The target was the sulfur carrier protein FdhD from Bacillota.

Target sequence: MSLPEIYEKREIVTCNRGQRQSDYAFIVKETPLTVFLNDTELATLICSPGAHKELAVGFLLSEGLVRDLSDIREITFNEQDGLLWVETPCAAPETENFLRRQIASCCGKGRVAPYFINDARQLQPVQSTCRFAASRLLALIGILEEGSASFRLTGGVHSAALADHTGLLAMYEDIGRHNAVDKALGYAFLNRTATADKCLLLSGRVSSEILIKAARQGLPLVVSRSAPTLLAVDLAEQYGVALVGFARGERLSVYSHAEKIIM

Starting nanobody, numbered sequentially along the chain: QVQLVESGGGLVQPGGSLRLSCAASGFTVSSYSMTWVRQAPGKGPEWIATIMKSGRTYYADSTKGRFTISRDNAKNTLYLQMTSLKPEDTALYYCARYGVKEDGRLWMDYRGPGTQVTVSS

Computed backbone of the complex, before any changes:
């Protein structure tokens, strides 16, 4: 059984204080994944190889196009061509709304922040009152960082994981930080993992899109080694998500719902 | 054949001390992040301490200052030194290793059967 490598070694030239030197680097791969829902093409995601079913399902969950595992009849994946089909028992009326939003997007990748925020107005605040110790979150983030050989070699991937009080449940890497999150959320959905007592850990910045992905899945806590955006902080406060940033070493910063963090 | 076997548990009075050992075979303990977890009857698992590959340690607040995680590379063994034990510390204690699955996922891939610690008068 061969596993997809997410990077490849390449000869490079370095320049250090004016000195040219032959060297090698480990460079991340990228591959397209085109996701279809009931034979309607939704999007092409540029991602790292691997966990494509998790990515596709996490994408659909985050866009509100599936909500329950019974909504998925079948997943078919053509790895060679990067094509993935998801079938549901019923027509998904949200698909037309998604496609309209994609036409309005200037980038063609997911949707512009204002549209994503407007969709989120219908979300209920996360109800979970689960609390996590700050010392535990720092340990979990440390484990995430040490477990990422691809990041140490390339500097070109982001990681995301779900964790609970016992440890990491799933950790995924991707060139896109949103893709890594979708892989982790897709894993939880496909494995029927409860989210109310979990936290989402990530290495990258917390965008408003990532925050809404977590809130949509009922996650009470998002923790990153890096910074959140101001909009992500505002949405976290509004939707009952504890948002933690700059979590590394013995320090972390809590931006919302600090009552969910035991200090 | 990765294997973790805990020992050193037993009955101890409040205020007492114990040192738990976790003997590893099939891998080198210093090459992995290693963790102690406990589970009391009728409760969910509780994380106690982690030692990173780098040697950096983290402790749960409930045991901070009383428990110390360490490792001995020559013996390929993980330790948990426990002091000032309380009745609340009564639990099954087990060690676990973090590894990477074939699909790149990081998770607790191996754990031992545990050793019982009972703290009572």
């Amino acid at each position: 059984m061969s596993l997809p490598e997410i990077y490849e070694k390449r000869e490079i030239v370095t320049c250090n204080r004016g000195q040219r030197q032959s060297d090698y680097a480990f460079i991340v791969k990228e591959t397209p994944l085109t996701v279809f829902l009931n034979d309607t093409e939704l999007a092409t995601l540029i991602c790292s190889p691997g966990a494509h079913k998790e990515l596709a399902v996490g994408f659909l969950l985050s866009e509100g196009l599936v909500r329950d595992l019974s909504d998925i009849r079948e997943i078919t994946f053509n790895e060679q061509d990067g094509l993935l089909w998801v079938e549901t028992p019923c027509a998904a009326p949200e698909t037309e709304n998604f496609l309209r939003r994609q036409i309005a997007s200037c980038c063609g990748k997911g949707r512009v922040a204002p549209y994503f925020i407007n969709d989120a107005r219908q979300l209920q605040p996360v109800q979970s009152t689960c609390r996590f110790a700050a010392s535990r979150l720092l340990a979990l983030i440390g484990i995430l960082e040490e477990g990422s050989a691809s990041f140490r070699l390339t500097g070109g991937v982001h990681s995301a994981a779900l964790a609970d009080h016992t440890g990491l449940l799933a950790m995924y890497e991707d060139i896109g930080r949103h893709n890594a999150v979708d892989k982790a959320l897709g894993y939880a959905f496909l494995n029927r993992t409860a989210t109310a007592d979990k936290c989402l850990l990530l290495s990258g910045r917390v965008s408003s899109e990532i925050l809404i992905k977590a809130a949509r899945q009922g996650l009470p806590l998002v923790v990153s080694r890096s910074a959140p955006t101001l909009l992500a902080v505002d949405l976290a406060e509004q939707y009952g998500v504890a948002l933690v940033g700059f979590a590394r070493g013995e320090r972390l910063s809590v931006y919302s719902h600090a009552e969910k963090i035991i200090m | 054949q990765v294997q973790l076997v805990e020992s050193g548990g037993g009955l101890v009075q409040p205020g007492g001390s114990l040192r738990l050992s976790c003997a590893a075979s099939g891998f080198t303990v210093s090459s992995y992040s290693m963790t102690w977890v406990r589970q009391a009857p009728g409760k969910g698992p509780e994380w106690i301490a982690t030692i990173m590959k780098s040697g950096r340690t983290y402790y749960a607040d409930s045991t901070k200052g009383r428990f110390t995680i360490s490792r001995d590379n020559a013996k390929n063994t993980l330790y948990l030194q426990m002091t000032s034990l309380k009745p609340e510390d009564t639990a099954l204690y087990y060690c676990a290793r973090y590894g990477v699955k074939e699909d790149g996922r990081l998770w607790m891939d191996y754990r031992g059967p545990g050793t019982q610690v009972t703290v009572s008068s």

All structures described here, and every gain, loss or unchanged result, were computed rather than measured.

The first variant combined the binder edits Tyr58Val in CDR2 and Tyr98Ile in CDR3, and gave a large predicted loss against the starting design, which served as the reference. Tyr58 had rested on the target's helical residues Leu138 and Ala139. Tyr98 had packed against target Ile143 and Leu168 while hydrogen bonding to the Leu168 backbone. The variant could not be placed reliably on the target. Smaller aliphatic side chains probably lacked the reach of the rings, although neither edit could be blamed alone.

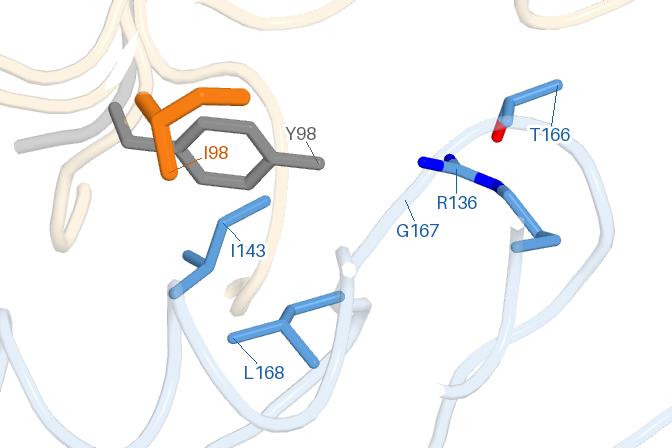
Tyr98Ile is overlaid on the reference pose near target Ile143 and Leu168, with the old side chain gray, the new one orange and target residues blue. Only one of the repeated predictions is pictured each time, with dashes for its possible hydrogen bonds; the discussion ignores those that don't recur across predictions.

With Tyr58Trp alone, the binder was less likely to bind, by the model. No dependable pose showed what became of the contacts with target Leu138 and Ala139. Since tryptophan is also aromatic, the result suggested that the size or hydroxyl group of tyrosine mattered as well as its ring.

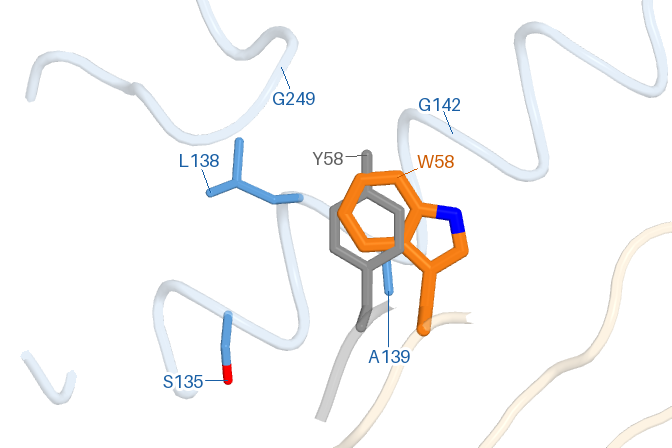
Tyr58Trp is shown with target Leu138, Ala139 and Gly249.

Tyr59Thr, at the next CDR2 position, left the prediction essentially unchanged and was not adopted. Tyr59 had hydrogen bonded to target Ser135 through its own backbone, whereas Thr59 only grazed that residue. The tyrosine side chain therefore seemed to contribute little.

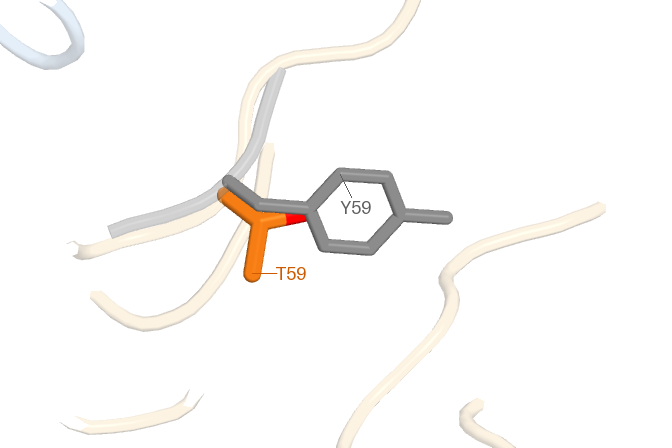
Tyr59Thr is shown with no target residue near enough to be drawn.

When Tyr58Asn was paired with Val100Thr in CDR3, the modelled interface deteriorated sharply. Val100 had made no lasting contact with the target, so the likelier cause was exchanging the ring on target Leu138 and Ala139 for a short polar amide. This remained an inference, because the edits were not separated and the variant's placement was uncertain.

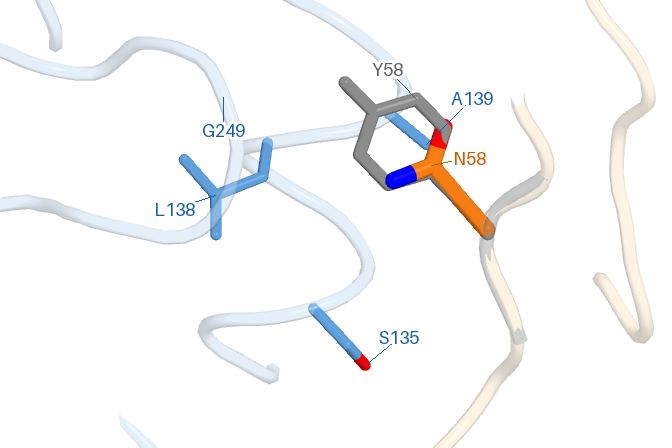
Tyr58Asn is overlaid on the reference pose beside target Leu138 and Ala139.

The CDR2 edits Met52Phe and Arg56Asn together brought a large predicted loss. Met52 had lain along the target helix at Ala139, Gly142, Ile143 and Glu146, while Arg56 had reached a target loop, touching Gly249 and forming a salt bridge with Glu250. The new contacts could not be established. A rigid ring may have fitted the helix poorly, and the shorter, neutral asparagine could not preserve a charge pair.

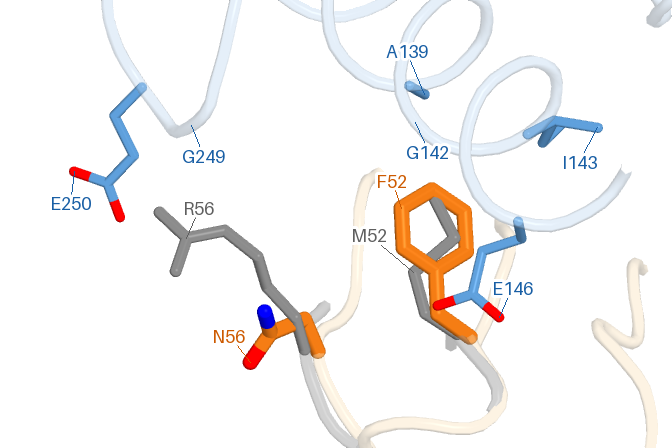
Met52Phe and Arg56Asn appear with target Gly142, Ile143, Glu146 and Glu250.

Thr50Lys, also in CDR2, made the nanobody far less likely to bind, by the model. Thr50 had sat against target Ile143, and no convincing arrangement emerged with lysine. A long, charged side chain was presumably hard to accommodate against this hydrophobic part of the helix.

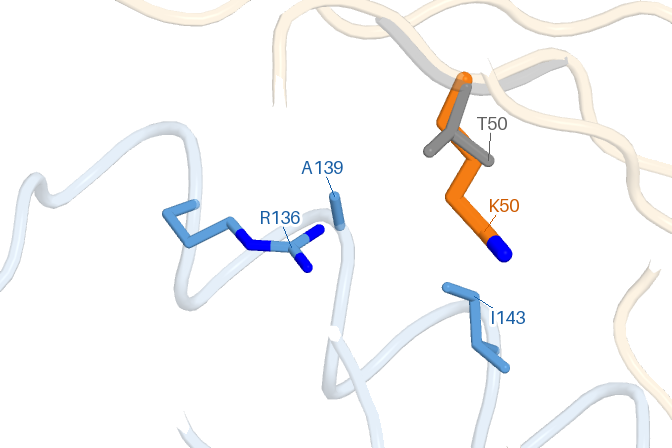
Thr50Lys is overlaid on the reference pose near target Arg136, Ala139 and Ile143.

A large predicted loss followed the CDR3 edit Arg105Trp. Arg105 had packed against target Ala170, Tyr172 and Tyr187 and hydrogen bonded to Tyr187. Arginine offers a flexible stem for packing and a polar tip for bonding, a combination that the stiff indole probably could not reproduce. The variant's pose was too uncertain to confirm this.

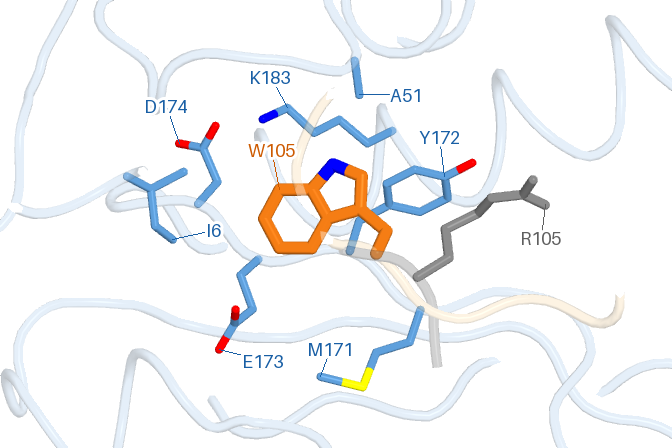
Arg105Trp is drawn with target Met171, Tyr172, Glu173 and Asp174.

With Tyr98Phe and Asp103Ile, both in CDR3, the modelled interface deteriorated. Phenylalanine retained the ring that had met target Ile143 and Leu168, but lacked the hydroxyl for bonding to the Leu168 backbone. Asp103 had only brushed target Leu3. The missing hydroxyl was thus a plausible cause, though the complex was poorly defined and an effect of Asp103Ile could not be excluded.

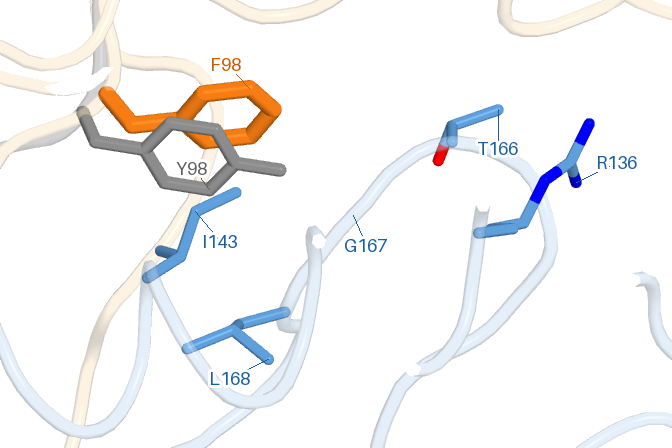
Tyr98Phe is shown among target Ile143, Thr166, Gly167 and Leu168.

The variant carrying Thr50Ile and Tyr98Leu was much less likely to bind, by the model. Both original residues had touched target Ile143, and their replacements yielded no trustworthy pose. Greater hydrophobicity evidently did not suffice: isoleucine may have crowded the site, while leucine gave up both the ring and the hydroxyl of tyrosine.

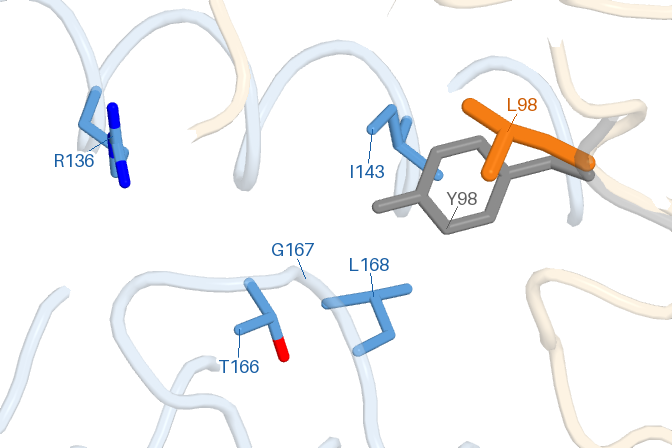
Tyr98Leu appears beside target Ile143 and Leu168.

Met52Leu produced a large predicted gain and replaced the starting design as the reference. Leu52 kept methionine's contacts with target Gly142, Ile143 and Glu146 but no longer reached Ala139. Elsewhere, binder Tyr58 gained packing against target Gly249 and binder Trp107 against target Leu169, while binder Asp61 lost its hydrogen bond to target Ser135. The compact, branched leucine may have fitted the helix better and allowed other parts of the binder to settle.

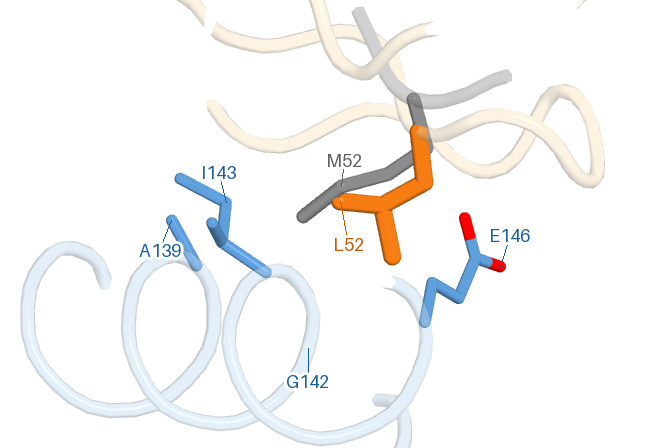
Met52Leu is shown against target Ala139, Gly142, Ile143 and Glu146.

Adding Ser33Ile in CDR1 and Lys53Arg in CDR2 led to a predicted loss. Ile33 packed against target Ile143 and Glu146, which serine had scarcely reached in the reference. Arg53 added a salt bridge to Glu146 but, like lysine, remained near the positive target Arg152. Binder Asp61 regained its bond to target Ser135, and binder Met108 met target Thr166. However, binder Trp47 lost contact with Ser135, and binder Tyr58 lost both its packing on target Gly249 and its hydrogen bond to that residue's backbone. These distant losses may have outweighed the additions.

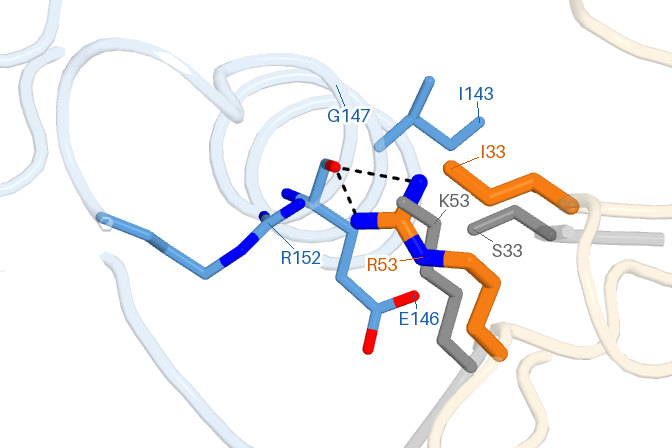
Ser33Ile and Lys53Arg are drawn with target Ile143, Glu146 and Arg152.

With Lys53Asn and the CDR3 edit Trp107Ile, the modelled interface improved, and both joined Leu52 in the reference. Asn53 still packed against target Glu146 and bonded to it through the binder backbone, although the bond to the Glu146 backbone disappeared. Being neutral, it also removed the like-charge pairing with target Arg152. Ile107 rested on target Leu169 as tryptophan had. Reduced repulsion, reduced bulk or both could have accounted for the improvement.

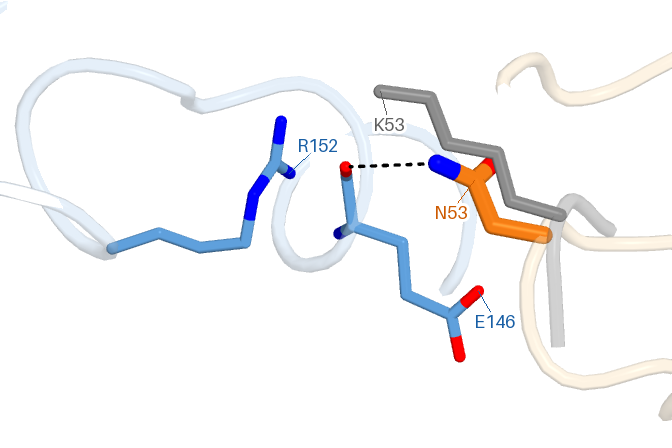
Lys53Asn is shown with target Glu146 and Arg152.

The CDR2 pair Ser54Tyr and Arg56His caused a large predicted loss. Ser54 had hydrogen bonded to target Glu146 through both backbone and side chain, whereas Tyr54 merely packed against it. At position 56, arginine's contact with target Gly249 gave way to histidine packing and hydrogen bonding with Glu250. Binder Ser33 gained a bond to Glu146, but this apparently did not compensate. Losing the close polar fit of Ser54 was a reasonable explanation, though its share was not isolated.

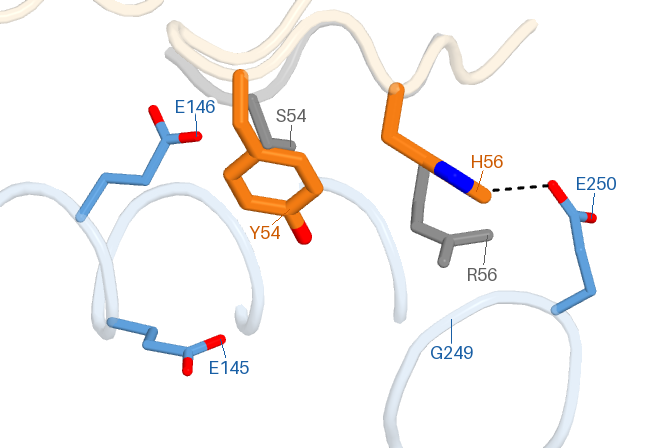
Ser54Tyr and Arg56His appear with target Glu145, Glu146, Gly249 and Glu250.

Ile107Ala made the binder more likely to bind, by the model, and was carried into the reference. Ile107 had packed against target Leu169, while alanine only skimmed Leu168 and Leu169. The neighbouring binder Leu106 lost its packing on target Ile143 and Leu168 but formed a backbone-to-backbone hydrogen bond with Met171 in the target strand. Framework Trp47 of the binder also gained contact with target Thr166. The smaller side chain probably let the CDR3 backbone approach the strand more closely.

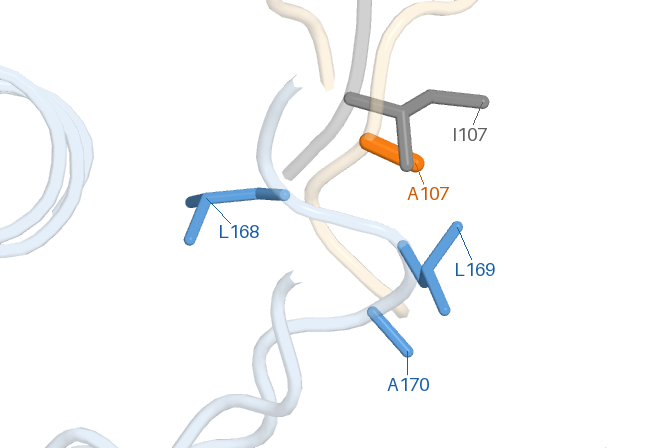
Ile107Ala is shown beside target Leu168, Leu169 and Ala170.

With Arg56Tyr and Tyr58Leu, the modelled interface deteriorated greatly. Tyr56 stayed against target Gly249 but replaced the salt bridge to Glu250 with a hydrogen bond. Leu58 preserved packing on target Leu138 and Ala139, yet lost the contact with Gly249 and the hydrogen bond to its backbone. Together the edits appeared to loosen the binder's hold on this target loop, and neither was kept.

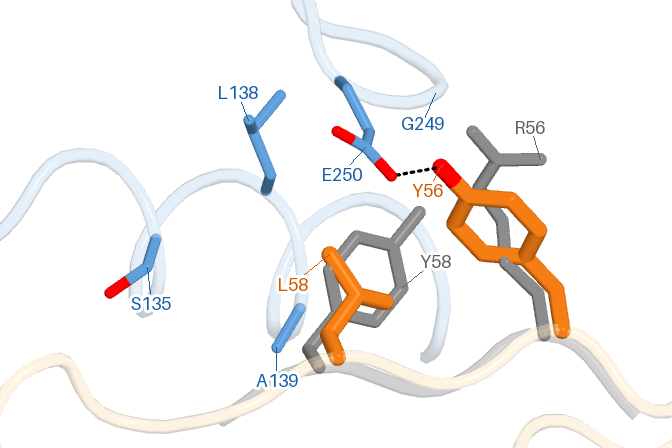
Arg56Tyr and Tyr58Leu are drawn with target Leu138, Ala139, Gly249 and Glu250.

The best design of the series therefore carried Met52Leu, Lys53Asn and Trp107Ala, and by the model it was far more likely to bind than the starting nanobody.

Final sequence: QVQLVESGGGLVQPGGSLRLSCAASGFTVSSYSMTWVRQAPGKGPEWIATILNSGRTYYADSTKGRFTISRDNAKNTLYLQMTSLKPEDTALYYCARYGVKEDGRLAMDYRGPGTQVTVSS

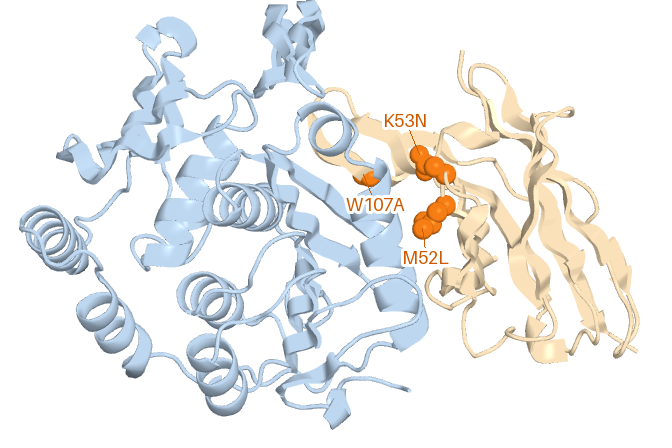
The whole final complex shows the target in pale blue and the binder in pale orange, with side chains that differ from the start as orange spheres.

The predictions favored a binder that covered the target helix from Ser135 to Glu146 while also holding the strand from Leu168 to Tyr172 and the loop at Gly249 and Glu250. Along the helix, the binder used Trp47 for broad packing, a small threonine at 50 and a compact aliphatic leucine at 52. Around target Glu146, the preferred design had a neutral residue at binder position 53, near target Arg152, and a small hydrogen-bonding serine at 54. The target loop was best served by a positive arginine at 56 and tyrosine at 58. Along the strand, the model favored binder Tyr98 and Arg105, each combining packing with hydrogen bonding, and a small residue at 107 that seemed to let Leu106 pair with the target backbone.

The predictions argued against lysine at 50 and tryptophan at 58 or 105. On the less direct evidence of paired edits, they also disfavored aromatic bulk at 52 or 54 and replacement of Arg56 or Tyr98. Overall, they favored close fit and well-placed polar groups over larger or more hydrophobic side chains.